The target is the ferric uptake regulation protein from Alphaproteobacteria.

Target sequence: MSLKKNNETHANKVYNFLKKKKKPLSAYEILKELASEGISAPTTIYRALNKLVSNGLIHKIESLNAWTVCCGNHDNKVPIFEICKSCGNVTEHLDINIANSIKSLSEKTGFLADNPIFEIHGQCNDCI

Starting nanobody, numbered sequentially along its chain: EVQLVESGGGLVQAGGSLRLSCVASGIILENNIVAWYRQPPGNERDWVATIWRDETLYADSVKGRFTVSRDNAKNTLYLQMNSLEPEDTATYYCWDGQYDIWGQGTLVTVSS

The predicted pose of the binder on its target:
Amino acid sequence: MSLKKNNETHANKVYNFLKKKKKPLSAYEILKELASEGISAPTTIYRALNKLVSNGLIHKIESLNAWTVCCGNHDNKVPIFEICKSCGNVTEHLDINIANSIKSLSEKTGFLADNPIFEIHGQCNDCI
Amino acid sequence: EVQLVESGGGLVQAGGSLRLSCVASGIILENNIVAWYRQPPGNERDWVATIWRDETLYADSVKGRFTVSRDNAKNTLYLQMNSLEPEDTATYYCWDGQYDIWGQGTLVTVSS
Repeated sequence: MSLKKNNETHANKVYNFLKKKKKPLSAYEILKELASEGISAPTTIYRALNKLVSNGLIHKIESLNAWTVCCGNHDNKVPIFEICKSCGNVTEHLDINIANSIKSLSEKTGFLADNPIFEIHGQCNDCI
Repeated sequence: EVQLVESGGGLVQAGGSLRLSCVASGIILENNIVAWYRQPPGNERDWVATIWRDETLYADSVKGRFTVSRDNAKNTLYLQMNSLEPEDTATYYCWDGQYDIWGQGTLVTVSS
């Protein structure tokens, strides 16, 4: 089933669910929740997620294979996700100094970084 | 180098059964969302069934008749189709959600 006009509606449903849960969710968790609303095809969920990522509304956390709502604008900054191993809480920080360091490294090595993202596993302040 | 290859399609009479296979190479299916879709002649591709680990979901039109499964040792996705109806006639595709790749499809024709 292709619902080109409804892709915006599906993206809104996915976004609202992610926003409501306030934690990273896997594609399957989203699929199970939205199956009761008639969104059962996994390709529909991935299209919605990809659209939300491309619009800067959510991020994929690769180490968790999960998506979370973006907390701010990225204006040439690098997103840093701090992932607590104890409670699973994820916090996004944006940092221009790391972005400048990557640019400097790219000039030295000739490697062009494309949308760098940092995922740091550790313990949050509440779990120390 | 990354491929999904479907097989097992063919001609079958209504009420009959077929088992489709999808062998993956260059990727590992084990922890991915993987699915079967089908494209009836002259129509768009429709979702059929999904498997993730030990959980499955089915389109209403195939519930109770089709079973999706995965053999991790063979890196192979299966679709067991029972009680086939002429409306099940389609090209069947497997799909891997992690890599967003499709197989080339296998044709199933159900005669009345």

Every structure and binding outcome here comes from prediction, and none has been measured.

The first candidate carries p.Thr50Ile and p.Trp52Ile in CDR2 and is predicted to associate with the target far less readily than the reference, the best design so far, which for now is the starting nanobody. Binder Thr50 originally rests on target Pro42, and binder Trp52 on target Tyr28, but the candidate has no reliable placement. Losing the broad tryptophan ring could be costly, although the two effects cannot be separated.

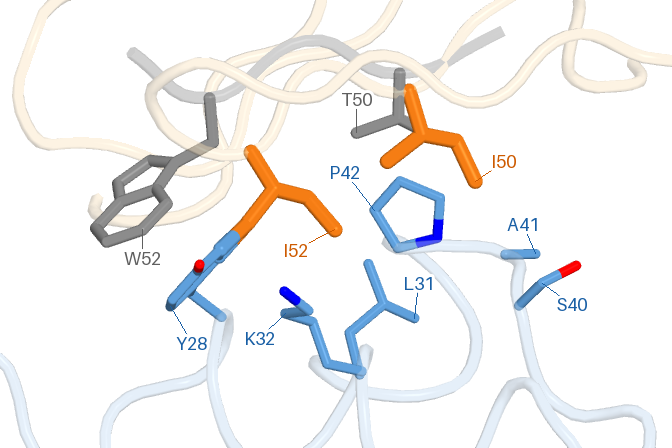
The p.Thr50Ile and p.Trp52Ile sites near target Tyr28, Leu31 and Pro42, with old side chains gray, new ones orange and target residues blue. Dashes in these pictures mark polar contacts in a single prediction; the text goes by what most predictions agree on, which may be fewer bonds.

In CDR1, p.Ala35Ser renders the binder less potent in the prediction. Alanine and serine both just graze target Pro42, and binder Leu57 gains contact with target Tyr28. These contacts do not explain the decline, and alanine stays.

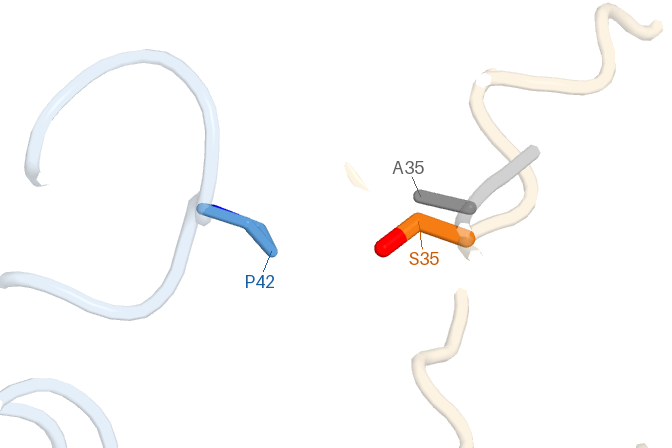
The p.Ala35Ser site beside target Pro42.

With p.Ile33Leu, also in CDR1, the modelled complex is likely tighter than with the reference. Leucine lies against target Ala27, Tyr28, Pro42 and Tyr46, just as isoleucine does, but branches farther from the backbone and may fit this largely nonpolar patch better. Elsewhere, binder Tyr37 meets target Pro42, binder Leu57 meets target Tyr28, and binder Gln98 forms a hydrogen bond to target Lys60. Binder Glu55 loses its salt bridge to target Lys32, so that pairing appears dispensable. This candidate becomes the reference.

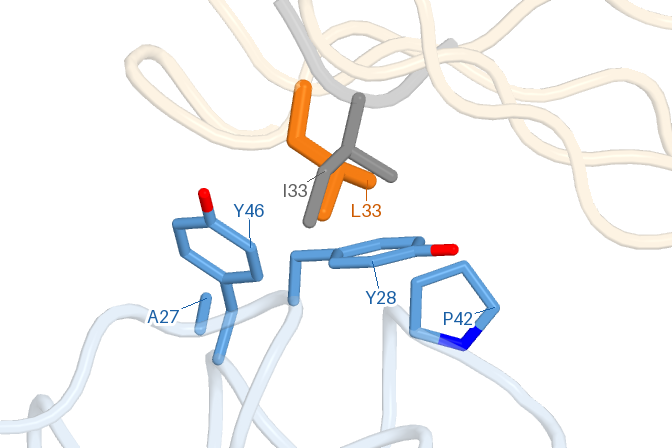
The p.Ile33Leu site among target Ala27, Tyr28, Pro42 and Tyr46.

The candidate combining p.Ala35Pro and p.Leu57Tyr is expected to associate far less readily than the reference. Binder Ala35 lightly touches target Pro42 and binder Leu57 sits on target Tyr28 and Leu31, whereas the candidate finds no dependable arrangement. Proline may disturb the nanobody's backbone, or tyrosine may be too bulky. Neither is kept.

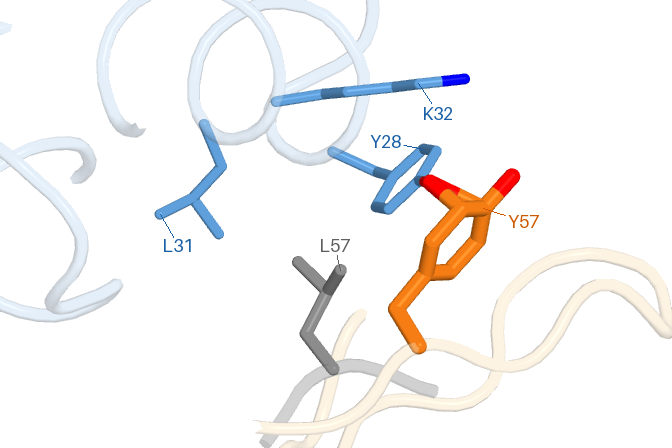
The p.Leu57Tyr site near target Tyr28, Leu31 and Lys32.

In CDR2, p.Glu55Asp leaves the binder's predicted potency about the same. Both side chains lean on target Tyr28 and both are negatively charged, so the exact length seems to matter little. The reference keeps glutamate.

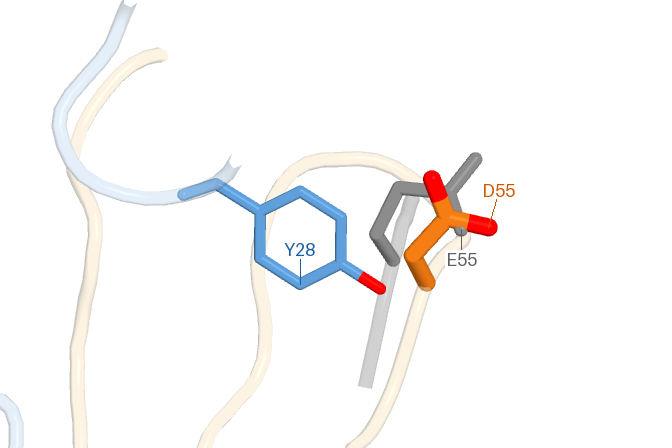
The p.Glu55Asp site beside target Tyr28.

The complex formed with p.Leu33Thr is predicted to be far looser than with the reference. Threonine stays against target Tyr46 and forms a hydrogen bond with it, but gives up leucine's contacts with target Ala27, Tyr28 and Pro42. The new bond apparently cannot repay the lost nonpolar surface.

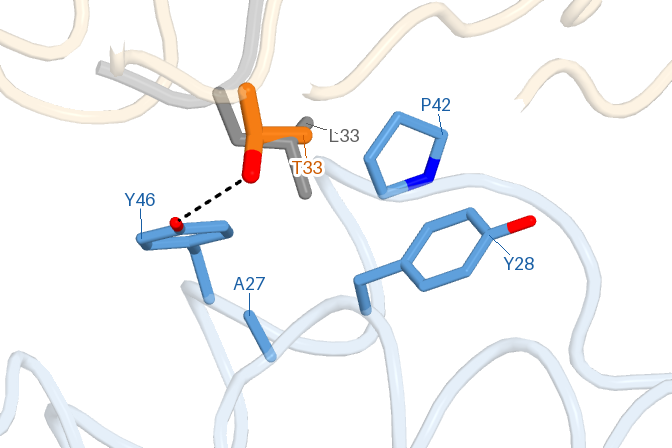
The p.Leu33Thr site with target Ala27, Tyr28, Pro42 and Tyr46.

The p.Leu33Gly candidate is computed to associate far less readily than the reference, and its position on the target is uncertain. Glycine has no side chain to replace leucine among target Ala27, Tyr28, Pro42 and Tyr46. It probably leaves a gap and may also loosen the binder's backbone.

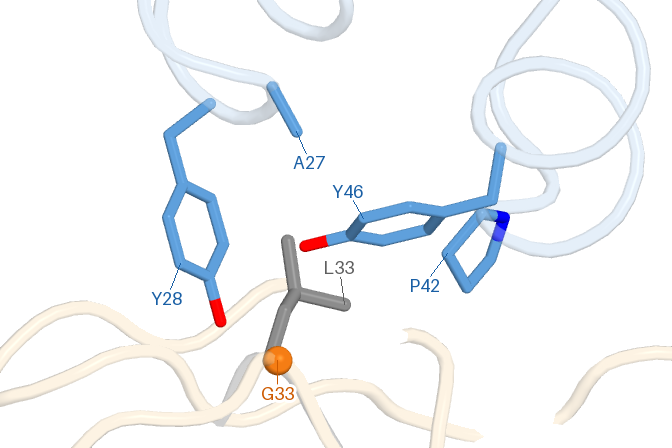
The p.Leu33Gly site facing target Ala27, Tyr28, Pro42 and Tyr46.

Next, p.Leu33Asp renders the binder far less potent in the model, with no trustworthy bound structure. Aspartate is branched much like leucine, but burying its charge against target Ala27, Pro42 and the tyrosine rings would mean stripping away water. A similar shape seems insufficient without similar chemistry.

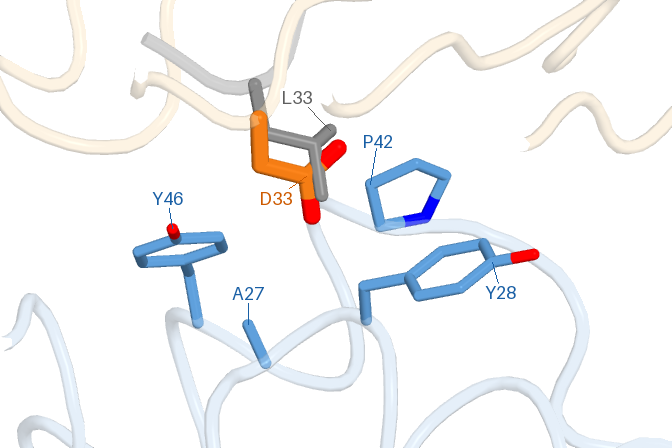
The p.Leu33Asp site among target Ala27, Tyr28, Pro42 and Tyr46.

With p.Leu33Tyr and p.Thr56Leu together, the predicted complex is far looser than with the reference. Binder Leu33 occupies its patch and binder Thr56, in CDR2, only brushes target Tyr28, but the candidate cannot be placed with confidence. A tyrosine ring may overfill leucine's space, though the second substitution could contribute.

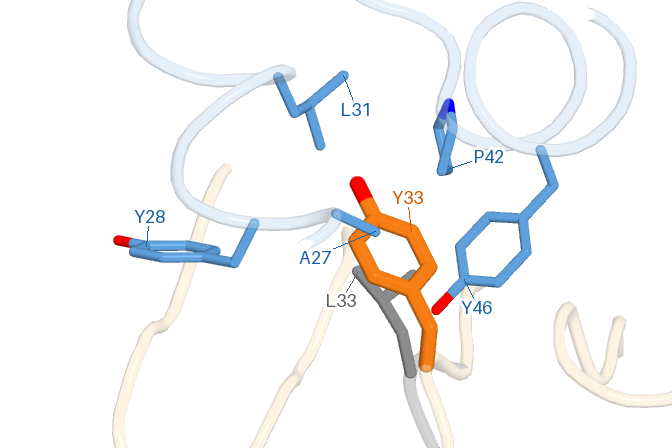
The p.Leu33Tyr variant laid onto the earlier design's pose, near target Ala27, Tyr28, Pro42 and Tyr46.

The p.Glu55Tyr candidate is predicted to associate less readily than the reference. Tyrosine touches target Tyr28 as glutamate does, while binder Gln98 switches its hydrogen bond from target Lys60 to Asn65. The larger ring gains no new partner, and since aspartate is tolerated here, a negative charge may be useful even without a steady salt bridge.

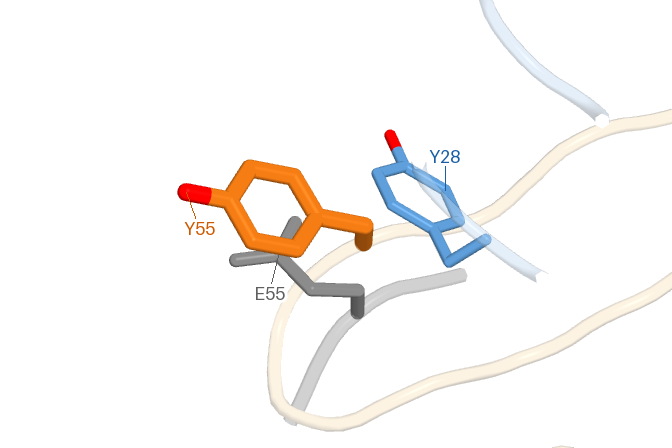
The p.Glu55Tyr site beside target Tyr28.

Together, p.Asn31Asp in CDR1 and p.Thr50Gly in CDR2 make the binder's expected potency far lower. Binder residue 31 skims target Asn65 either way, but glycine loses threonine's light contact with target Leu31 and Pro42. Binder Leu33 also comes away from target Ala27 and Tyr28, and binder Tyr37 from target Pro42. Position 50 may support its neighbours' packing, although the added charge could share the blame.

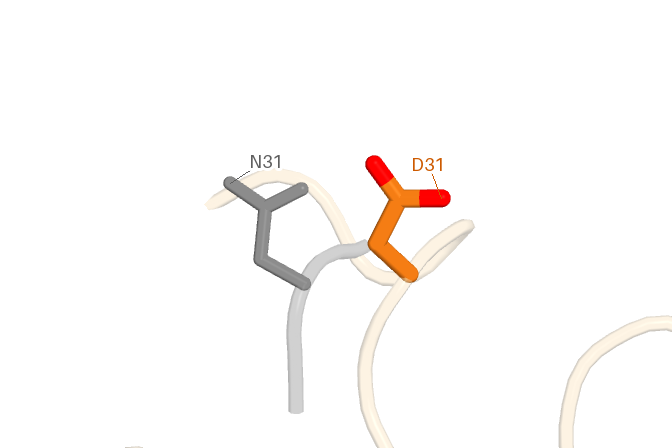
The p.Asn31Asp site, with no target residue close enough to be drawn.

The complex bearing p.Leu33Arg is modelled as far looser than with the reference, and no convincing binding geometry emerges. Arginine is long and positively charged, probably a poor match in both respects for the patch that leucine covers around target Pro42 and Tyr46. Leucine stays.

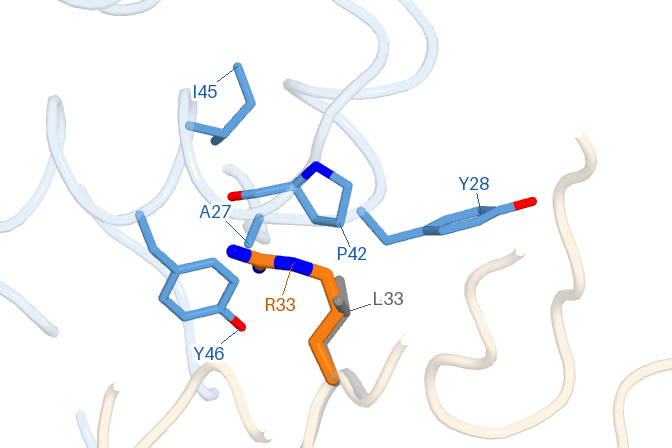
The p.Leu33Arg variant laid onto the earlier design's pose, near target Ala27, Tyr28, Pro42, Ile45 and Tyr46.

The p.Leu57Met candidate, altered in CDR2, is expected to associate more readily than the reference. Methionine rests on the same target residues as leucine, Tyr28 and Leu31, so the contacts alone do not account for the gain. Its flexible, unbranched chain may settle more comfortably against them. The new reference carries Leu33 and Met57.

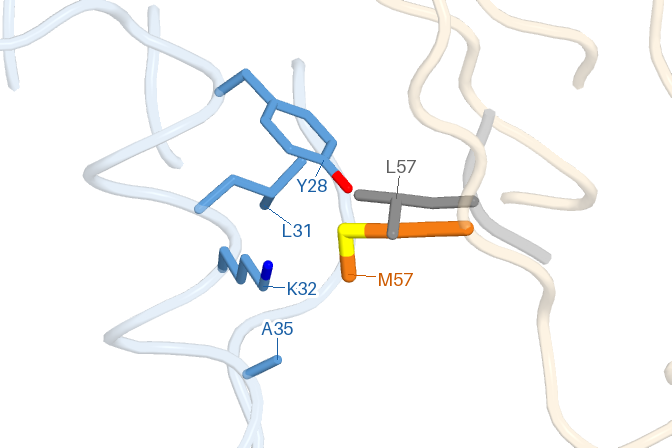
The p.Leu57Met site near target Tyr28, Leu31, Lys32 and Ala35.

The pair p.Leu33Glu and p.Glu55Lys renders the binder far less potent by prediction, and leaves its placement unresolved. One puts a charge on leucine's nonpolar patch, and the other reverses a charge beside target Tyr28. The earlier results at binder position 33 make glutamate a plausible cause, but lysine's effect is not isolated.

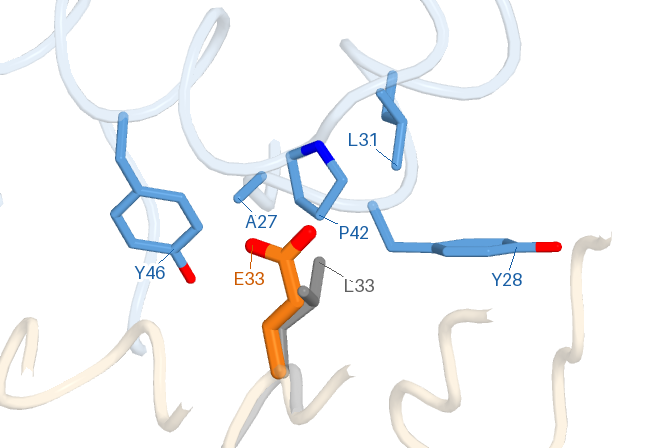
The p.Leu33Glu variant laid onto the earlier design's pose, near target Ala27, Tyr28, Pro42 and Tyr46.

When p.Glu55Asp is tried with Met57 present, the computed complex is likely no different in tightness from that of the reference. Aspartate again preserves glutamate's contact with target Tyr28, suggesting that either acid serves. Glutamate remains.

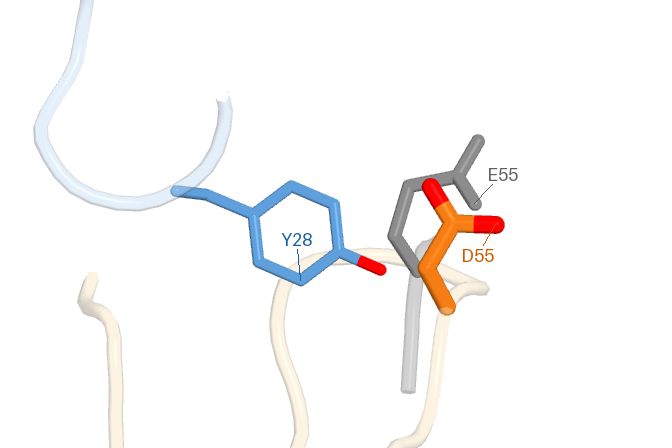
The p.Glu55Asp site next to target Tyr28.

The candidate with p.Asn31Gln and p.Thr50Tyr is predicted to associate more readily than the reference. Binder residue 31 now bonds to target Asn65 through its backbone, whether it is asparagine or glutamine. At position 50, threonine only grazes target Leu31 and Pro42, whereas tyrosine packs against both and reaches target Tyr28.

Around it, binder Trp47 gains a hydrogen bond to target Ser40 and binder Trp52 meets target Asn65, while binder Tyr37 leaves target Pro42 and binder Met57 leaves target Tyr28. The ring plausibly fills underused space, but the gain belongs to the pair, and both substitutions enter the reference.

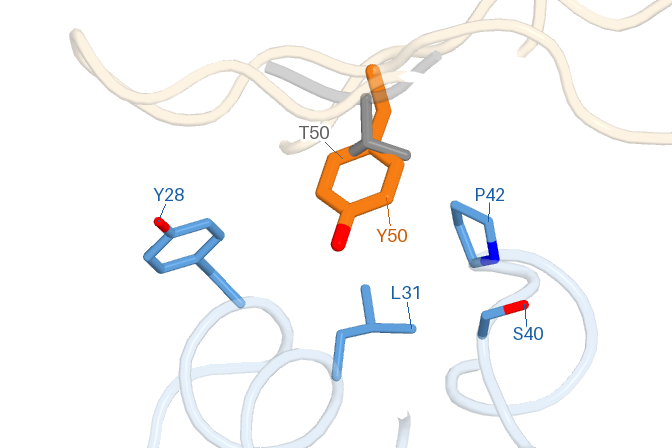
The p.Thr50Tyr site among target Tyr28, Leu31, Ser40 and Pro42.

On this background, p.Leu33Asp renders the binder far less potent in the prediction. Aspartate touches target Tyr46 and forms hydrogen bonds to it and to target Asn65, but abandons target Ala27, Tyr28 and Pro42. Binder Tyr50 bonds to the backbone of target Tyr28, and binder Glu55 and Met57 gain contacts with that residue, while binder Trp47 loses its bond to target Ser40. As with threonine, added hydrogen bonds seem a poor exchange for leucine's packing.

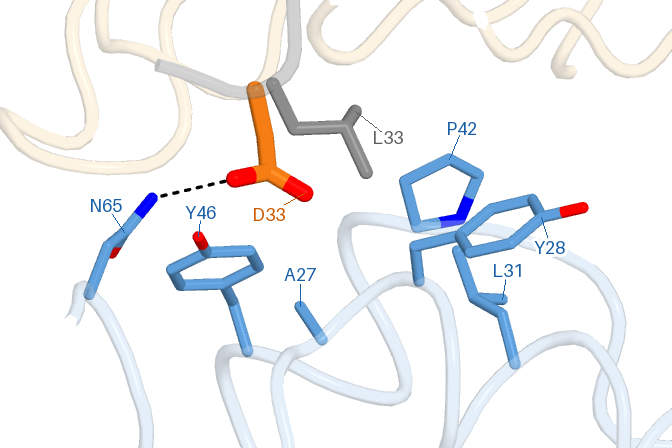
The p.Leu33Asp site with target Ala27, Tyr28, Pro42, Tyr46 and Asn65.

The complex formed with p.Tyr50Asn is expected to be far looser than with the reference. Asparagine keeps target Pro42 but no longer reaches target Tyr28 or Leu31, which binder Met57 now contacts. Binder Trp47 loses its bond to target Ser40, and binder Trp52 parts from target Asn65. Because Gln31 is unchanged, this comparison shows that tyrosine matters relative to a small polar residue, probably through its broad ring. It is retained.

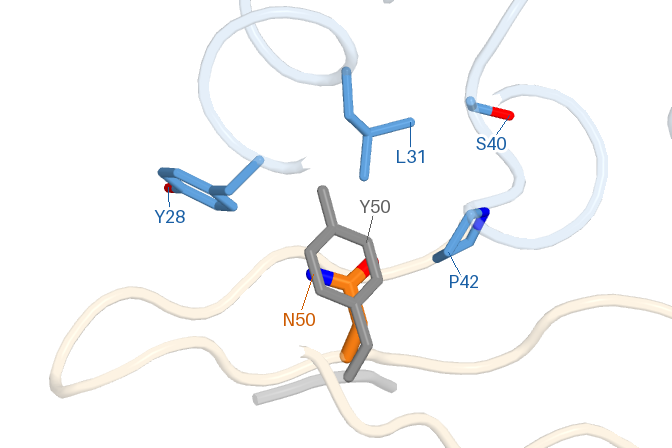
The p.Tyr50Asn site near target Tyr28, Leu31, Ser40 and Pro42.

The p.Gly97Phe candidate, altered in CDR3, is modelled to associate less readily than the reference. Glycine scarcely meets target Tyr46, while phenylalanine presses on target Ala27, Pro42, Tyr46 and Trp67. Binder Asp100 also reaches target Tyr46, and binder Glu55 bonds to target Tyr28. However, binder Leu33 loses target Tyr46, binder Gln31 loses its backbone bond to target Asn65, and binder Trp52 loses target Ser26. The ring seems to compete for surface that is already well used, and glycine stays.

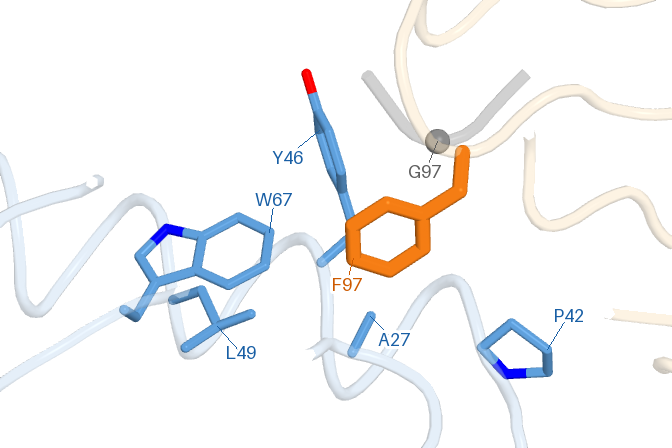
The p.Gly97Phe site among target Ala27, Pro42, Tyr46, Leu49 and Trp67.

The best design overall carries p.Asn31Gln, p.Ile33Leu, p.Thr50Tyr and p.Leu57Met. It is predicted to bind far better than the starting nanobody, with a confidently modelled interface.

Final sequence: EVQLVESGGGLVQAGGSLRLSCVASGIILEQNLVAWYRQPPGNERDWVAYIWRDETMYADSVKGRFTVSRDNAKNTLYLQMNSLEPEDTATYYCWDGQYDIWGQGTLVTVSS

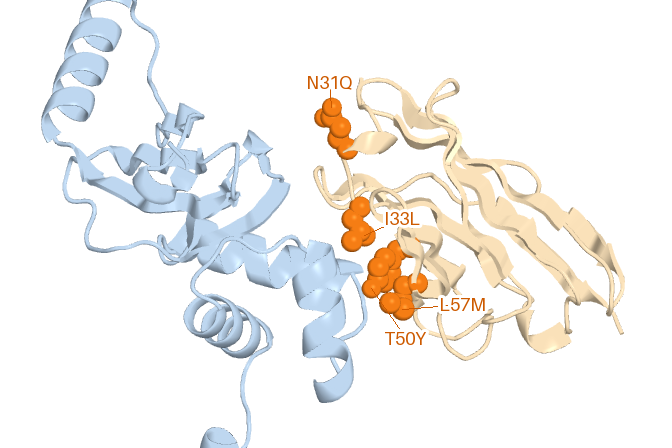
The whole final complex, with the target pale blue, the binder pale orange and side chains that differ from the start shown as orange spheres.

The predictions favor a binder that closely covers the largely nonpolar surface formed by target Ala27, Tyr28, Leu31, Pro42 and Tyr46. Binder position 33 is best served by a medium-sized hydrophobic side chain, with leucine ahead of isoleucine. Position 50 suits a broad aromatic residue spanning target Tyr28, Leu31 and Pro42, here tyrosine accompanied by Gln31. Methionine is preferred to leucine at 57, although it is not a firm contact in the final model, and either acidic residue suits 55.

Other binder residues support this interface without having been tested singly. Trp52 lies against target Ser26, Tyr28 and Asn65, Trp47 covers target Ser40 to Pro42, and Trp95 meets target Pro42, Thr43 and Tyr46. Tyr37 and Trp102 flank target Thr43. Hydrogen bonds run from binder Tyr37, Trp47, Gln98 and the Gln31 backbone to target Thr43, Ser40, Lys60 and Asn65, respectively.

The predictions disfavor glycine, threonine or a charge at binder position 33, asparagine at 50, serine at 35, and the aromatic rings tried at 55 and 97. Extra hydrogen bonds or bulk appear to be a poor trade when they cost the packing around Leu33 and Tyr50.